Biochemist: The target is a LexA repressor DNA-binding domain-containing protein from Microbacteriaceae.

Its sequence: MPLFTELTADETAPVWARRAVRFIHRHTRERGQPPTFREVFAELAAHDPDAAERQEAWSSASVRYLTMVHWRRRGWIRFRREPRTLRSGPAAGELFTLGPTRYTPTRKSRA

The starting nanobody: QVQLVESGGGLVQAGGSLRLSCAASGFTFSISEMNWFRRAPGKEREFVAAINWSSGSTFYTDSVQGRFTISRDHAKNTVSLQMNSLRPEDTAVYYCAAEDRYSRREFGYWGQGTRVTVSA

Here is the predicted structure of the unmutated complex.
Amino acid sequence: MPLFTELTADETAPVWARRAVRFIHRHTRERGQPPTFREVFAELAAHDPDAAERQEAWSSASVRYLTMVHWRRRGWIRFRREPRTLRSGPAAGELFTLGPTRYTPTRKSRA
Amino acid sequence: QVQLVESGGGLVQAGGSLRLSCAASGFTFSISEMNWFRRAPGKEREFVAAINWSSGSTFYTDSVQGRFTISRDHAKNTVSLQMNSLRPEDTAVYYCAAEDRYSRREFGYWGQGTRVTVSA
């Protein structure tokens, strides 16, 4: 599955966005400011078992930007044009509600 | 320091075609990706297309997939957007943008835009 599809599809995106929101909160708490989009993507890539095979996609500014815009439209994050303005969004709480079975990222249909 | 200059905008009938061009100058060796964005009246700027500068891999927003083609010319340091089957909703100011592999800000370089109007 292409990375952008996995980061934005209904079935798989919430697991990735949850990790991103956790990292945004942790980074802000520990460093005194939010992470950049690149810093978020570095954290996410570290948790991708296929990162080596899709390295170009992880480094793509367009994939980063479009993923963040998608997640903002879902209400999971918010940001302004200025750097380091990432925050959890008004619907971020849905990412932390236990899913039907588990938190493992998957492209498979739900059981 | 990179300068981007768009050209090729204009008025065209629905169903018609138009080709936009973006010339990059200055310290262009650090560019990793070239992009087109657009801003329609009353709307936020939106992504249209991207091309990886070295590999030529392309990526498109869904609404233009199959109608628009992004391409690059290394010799001229240009990126182009071939727009076919144009619709009135494609009316926008089109912006060229570049990703610098050393910058911390996404799309650190922007042109001033070229206006495209698609009449019914």

Structural biologist: Structures and outcomes here are computed, not measured, with each substitution judged by how the predicted interface scores.

Biochemist: In the binder's CDR3, Phe107 rests against the target's Ala61 and Tyr65. What does F107I do?

Structural biologist: Computed binding goes down sharply, and no reliable complex emerges. A smaller, branched isoleucine probably cannot cover that patch as the flat ring does.

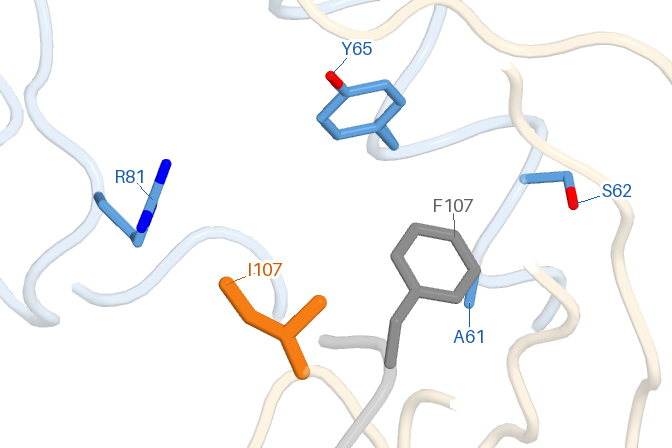
F107I overlaid on the earlier pose, with the old side chain gray, the new one orange, and target Ala61, Ser62, Tyr65 and Arg81 blue. Throughout, dashed lines are the polar contacts of just the one model drawn; the discussion ignores those that don't recur across predictions.

Biochemist: What about F107H with D100N? The binder's Asp100 hydrogen-bonds through its backbone to target Arg38.

Structural biologist: The pair is predicted to be very damaging, leaving the binder's placement uncertain. Histidine may be too polar, or the negative charge near target Arg38 may be missed.

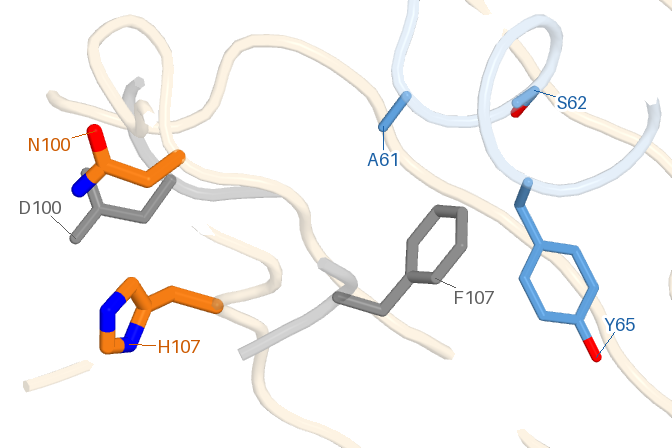
F107H and D100N overlaid on the earlier pose, with target Ala61, Ser62 and Tyr65.

Biochemist: The backbone of binder Ser103 also bonds to target Arg38, while binder Arg105 grazes the target's Arg81 and Pro83. How do S103Y and R105S fare?

Structural biologist: This candidate is far inferior by the score. It has no dependable contacts to interpret, and neither substitution can be blamed alone.

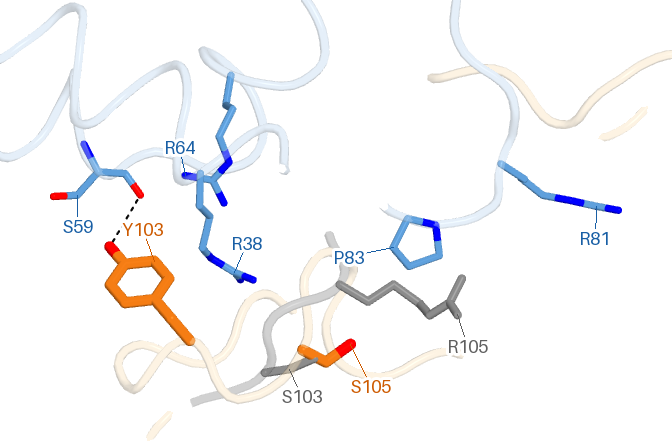
S103Y and R105S near target Arg38, Arg64, Arg81 and Pro83.

Biochemist: Suppose F107L puts leucine in place of the ring lying against target Ala61 and Tyr65.

Structural biologist: That is predicted to diminish binding, though less severely than isoleucine. The docking is again uncertain, suggesting that hydrophobicity alone cannot replace phenylalanine's size and shape.

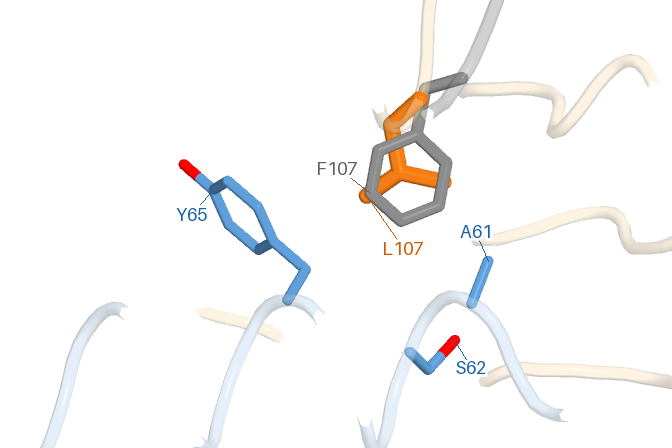
F107L beside target Ala61, Ser62 and Tyr65.

Biochemist: And R105D, reversing the charge of the residue that brushes target Arg81 and Pro83?

Structural biologist: Computed binding drops steeply, so the starting sequence remains the working design. No convincing arrangement is found. An acid might seem suited to a neighboring arginine, and the faint original contacts do not explain the loss.

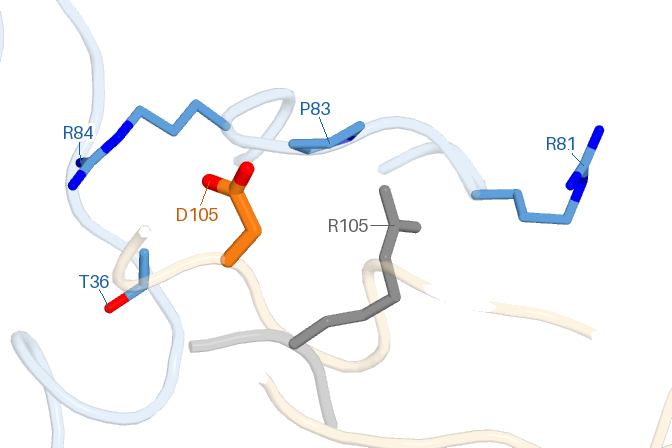
R105D with target Thr36, Arg81, Pro83 and Arg84.

Biochemist: In CDR2, Ala50 lightly touches target Ser62, and Asn52 hydrogen-bonds to target Glu56. What happens with A50S and N52R?

Structural biologist: Together they are predicted to boost binding, and both enter the working design. The new Ser50 hydrogen-bonds to target Ser62, although binder Asn35 loses its own bond there. The new Arg52 lies against target Glu56, forms a salt bridge with it, and hydrogen-bonds to the side chain and backbone of target Ser59. This richer polar network plausibly explains the gain, but the credit cannot be divided.

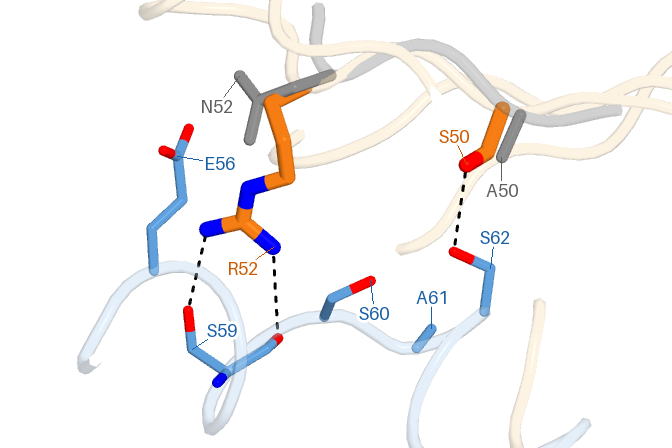
A50S and N52R facing target Glu56, Ser59 and Ser62.

Biochemist: R52Y replaces that arginine, and E106W replaces a CDR3 glutamate that contacts target Phe37 and salt-bridges to target Arg64. What is their joint effect?

Structural biologist: They are predicted to be severely damaging, with no trustworthy binding geometry. Neither aromatic residue can form a salt bridge, so losing both charge pairs is a likely cause.

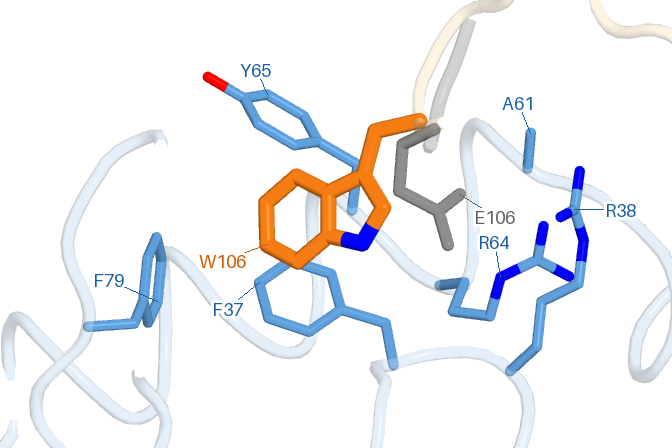
E106W overlaid on the earlier pose, near target Phe37, Arg64 and Tyr65.

Biochemist: How about S55K with S103K? Binder Ser55 hydrogen-bonds to target Glu56, and binder Ser103 has that backbone bond to target Arg38.

Structural biologist: Computed binding falls a long way, and the complex is poorly defined. Binder Lys103 could be repelled by target Arg38, or lysine may be too long to replace serine at position 55.

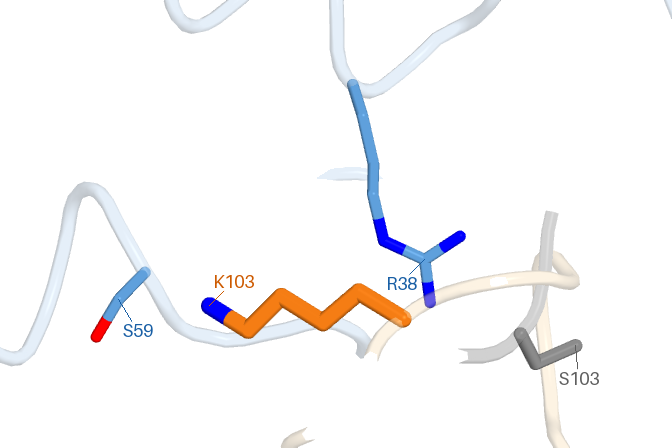
S103K near target Arg38 and Ser59.

Biochemist: Binder Arg104 only skims target Arg38, and binder Arg105 skims the target's Arg38, Arg81 and Pro83. What do R104L and R105N give?

Structural biologist: They are predicted to be tolerated, scoring about the same, and are not carried forward. In the binder, Leu104 settles against target Pro83, Glu106 gains contact with target Ala61, and Asn105 makes only glancing contacts. A gain and a loss could be cancelling.

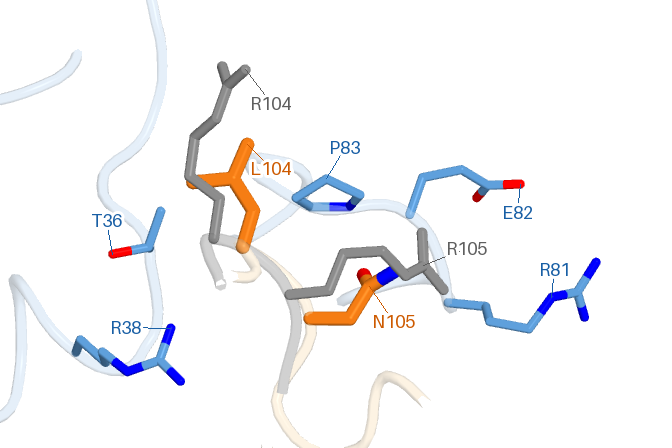
R104L and R105N with target Arg38, Arg81, Glu82 and Pro83.

Biochemist: Then what does R105N do alone, at that same lightly touching position?

Structural biologist: It is much inferior by the score, and the binder cannot be placed reliably. The comparison suggests that its Leu104 compensates for Asn105 in the paired candidate.

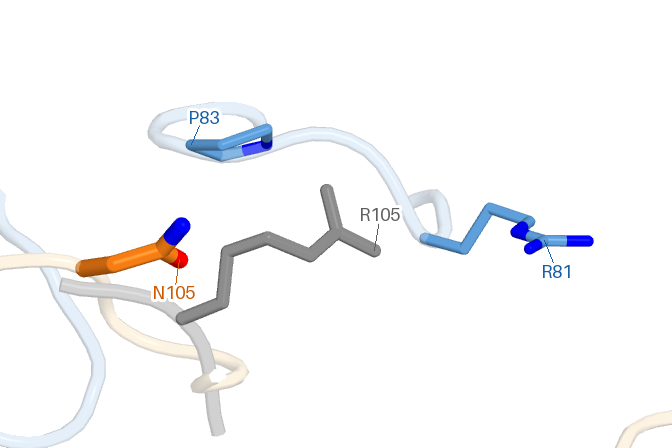
R105N beside target Arg81 and Pro83.

Biochemist: Binder Glu106 touches target Phe37 and pairs with target Arg64. What comes of E106M?

Structural biologist: Computed binding goes down. Methionine nestles against the target's Phe37, Ala61, Arg64 and Tyr65, but the broader packing apparently cannot repay the lost salt bridge.

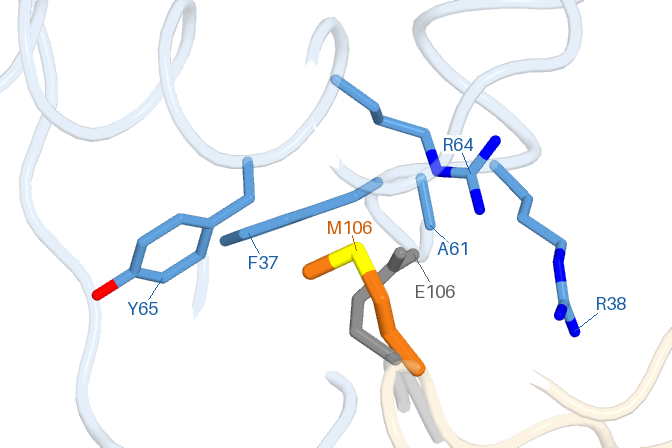
E106M among target Phe37, Ala61, Arg64 and Tyr65.

Biochemist: Gly108 in CDR3 has no consistent contact with the target. What about G108S?

Structural biologist: It is predicted to be advantageous and joins the working design. Serine makes no consistent contact either. Elsewhere, binder Asn35 regains its bond to target Ser62, binder Glu106 packs against target Arg64, and binder Arg52 trades a bond to the backbone of target Ser59 for one to that of Glu56. Replacing a flexible glycine may steady the loop, though the contacts do not establish that.

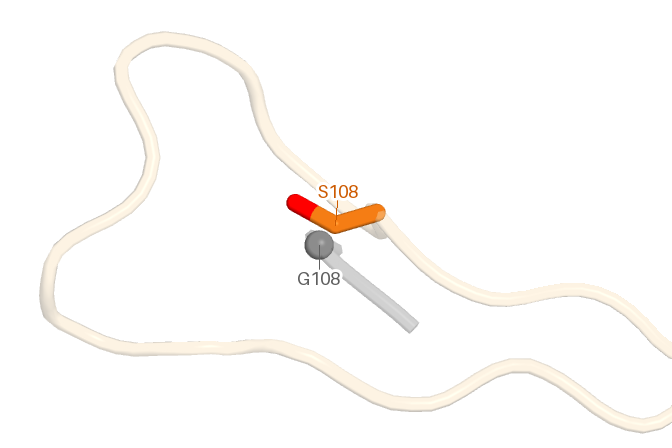
G108S, with no target residue close enough to draw.

Biochemist: Binder Ser54 has no lasting target contact, and binder Tyr102 just reaches target Arg38. How do S54R and Y102R compare?

Structural biologist: Computed binding is essentially unchanged, so the working design stays. Neither arginine engages the target steadily, which may be why they matter little.

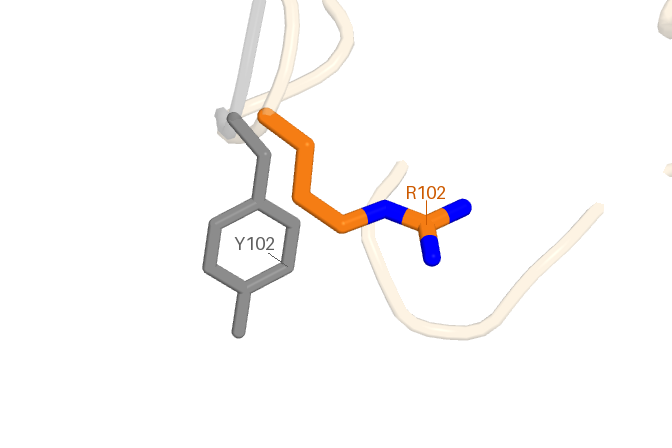
Y102R, with no target residue near enough to show.

Biochemist: Glu33 in CDR1 hydrogen-bonds to target Ser60 and Ser62 and the backbone of Ala61 and Ser62. Phe59 in CDR2 leans on target Phe4 and Leu66. What follows from E33V with F59I?

Structural biologist: They are predicted to diminish binding greatly, and no credible complex results. Valine's side chain cannot accept those bonds, and isoleucine lacks the broad ring. Either loss could be responsible.

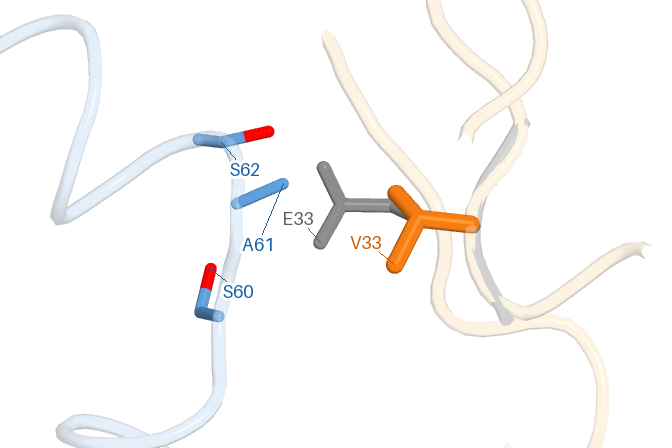
E33V overlaid on the earlier pose, with target Ser60, Ala61 and Ser62.

Biochemist: Binder Arg105 still brushes target Arg38, Arg81 and Pro83. What does R105N do now that the binder carries Ser108?

Structural biologist: Once more, computed binding goes far down. The asparagine grazes target Arg81 and Pro83. Binder Arg52 recovers its bond to the backbone of target Ser59, but binder Asn35 loses its bond to target Ser62 and binder Glu106 its packing against target Arg64. Arginine at 105 may therefore act indirectly, perhaps through loop shape.

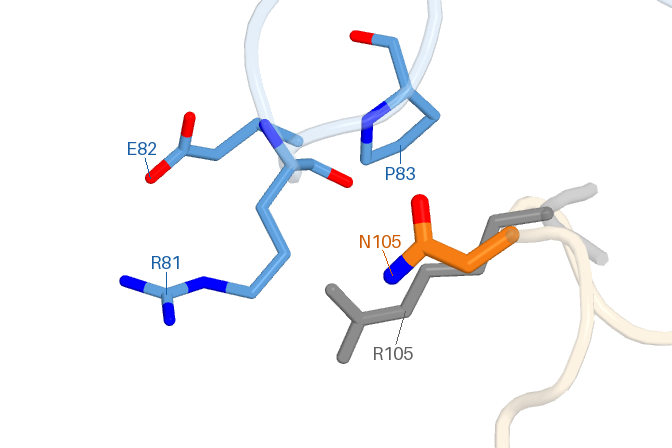
R105N near target Arg81, Glu82 and Pro83.

Biochemist: What about S54R with R104L? Binder Ser54 still lacks a steady partner, while binder Arg104 now rests on target Pro83, close to the target's positive Arg84.

Structural biologist: This candidate is superior by the score and becomes the working design. Leucine keeps the contact with target Pro83, probably while relieving charge repulsion, and the new Arg54 finds no steady partner. Binder Arg52 gains a salt bridge to target Glu56, plus packing and a backbone bond with target Ser59. It gives up its bond to the Glu56 backbone, while binder Ser57 loses its bond to that glutamate and binder Phe37 leaves target Tyr65.

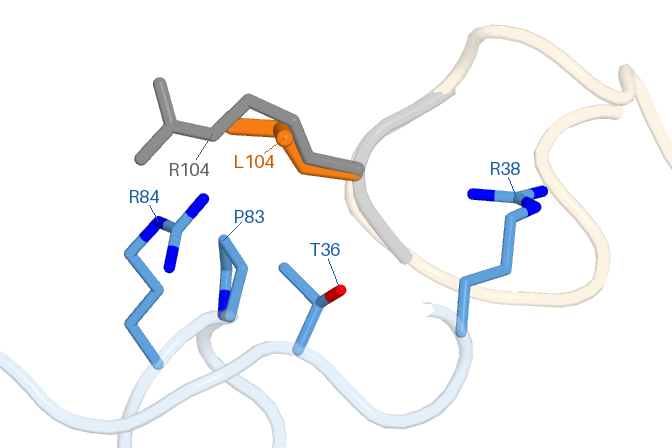
R104L with target Thr36, Arg38, Pro83 and Arg84.

Biochemist: If L104R turns the leucine on target Pro83 back into arginine, with binder Arg54 retained, what happens?

Structural biologist: The reversal is predicted to be damaging, so leucine stays. Arginine again sits near target Arg84. Binder Phe37 returns to target Tyr65, but binder Arg52 loses its newly gained contacts, including the salt bridge. This isolates a benefit from leucine, likely nonpolar packing without repulsion.

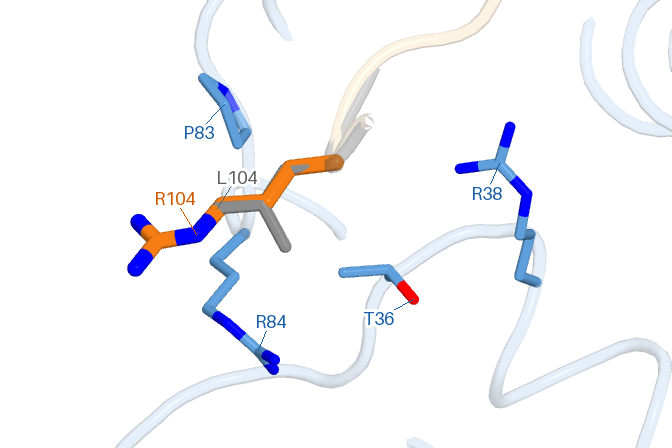
L104R with target Thr36, Arg38, Pro83 and Arg84.

Biochemist: Which design is best overall?

Structural biologist: The one carrying A50S, N52R, S54R, R104L and G108S. Its computed binding is far above the start's, and its interface is predicted with confidence.

Its sequence: QVQLVESGGGLVQAGGSLRLSCAASGFTFSISEMNWFRRAPGKEREFVASIRWRSGSTFYTDSVQGRFTISRDHAKNTVSLQMNSLRPEDTAVYYCAAEDRYSLREFSYWGQGTRVTVSA

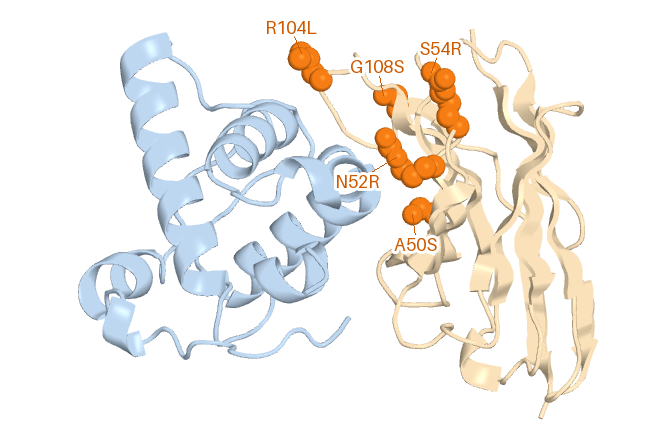
The whole final complex, with the target pale blue, the binder pale orange and the changed side chains as orange spheres.

Biochemist: So what does this target want from a binder?

Structural biologist: The predictions favor a polar network around the target's Ser60 and Ser62, supplied by the binder's acidic Glu33 and small polar Asn35 and Ser50. Nearby, binder Arg52 and Ser55 meet target Glu56, with the arginine also reaching target Ser59. The target's Arg38 and Arg64 call for CDR3 acids, Glu99 for both and Glu106 for Arg64, while that loop's backbone also holds Arg38.

For packing, they favor binder Phe107 on target Ala61 and Tyr65, binder Phe47 and Phe59 around target Leu66, and binder Leu104 on target Pro83. They also prefer the binder's Arg105 and Ser108, despite little or no direct contact.

They disfavor aliphatic replacements at binder position 107, trading the charge at 106 for packing, and arginine at 104 beside target Arg84. Warnings against changing binder positions 33, 52, 55, 59, 100 and 103 are less certain, because they rest on paired substitutions.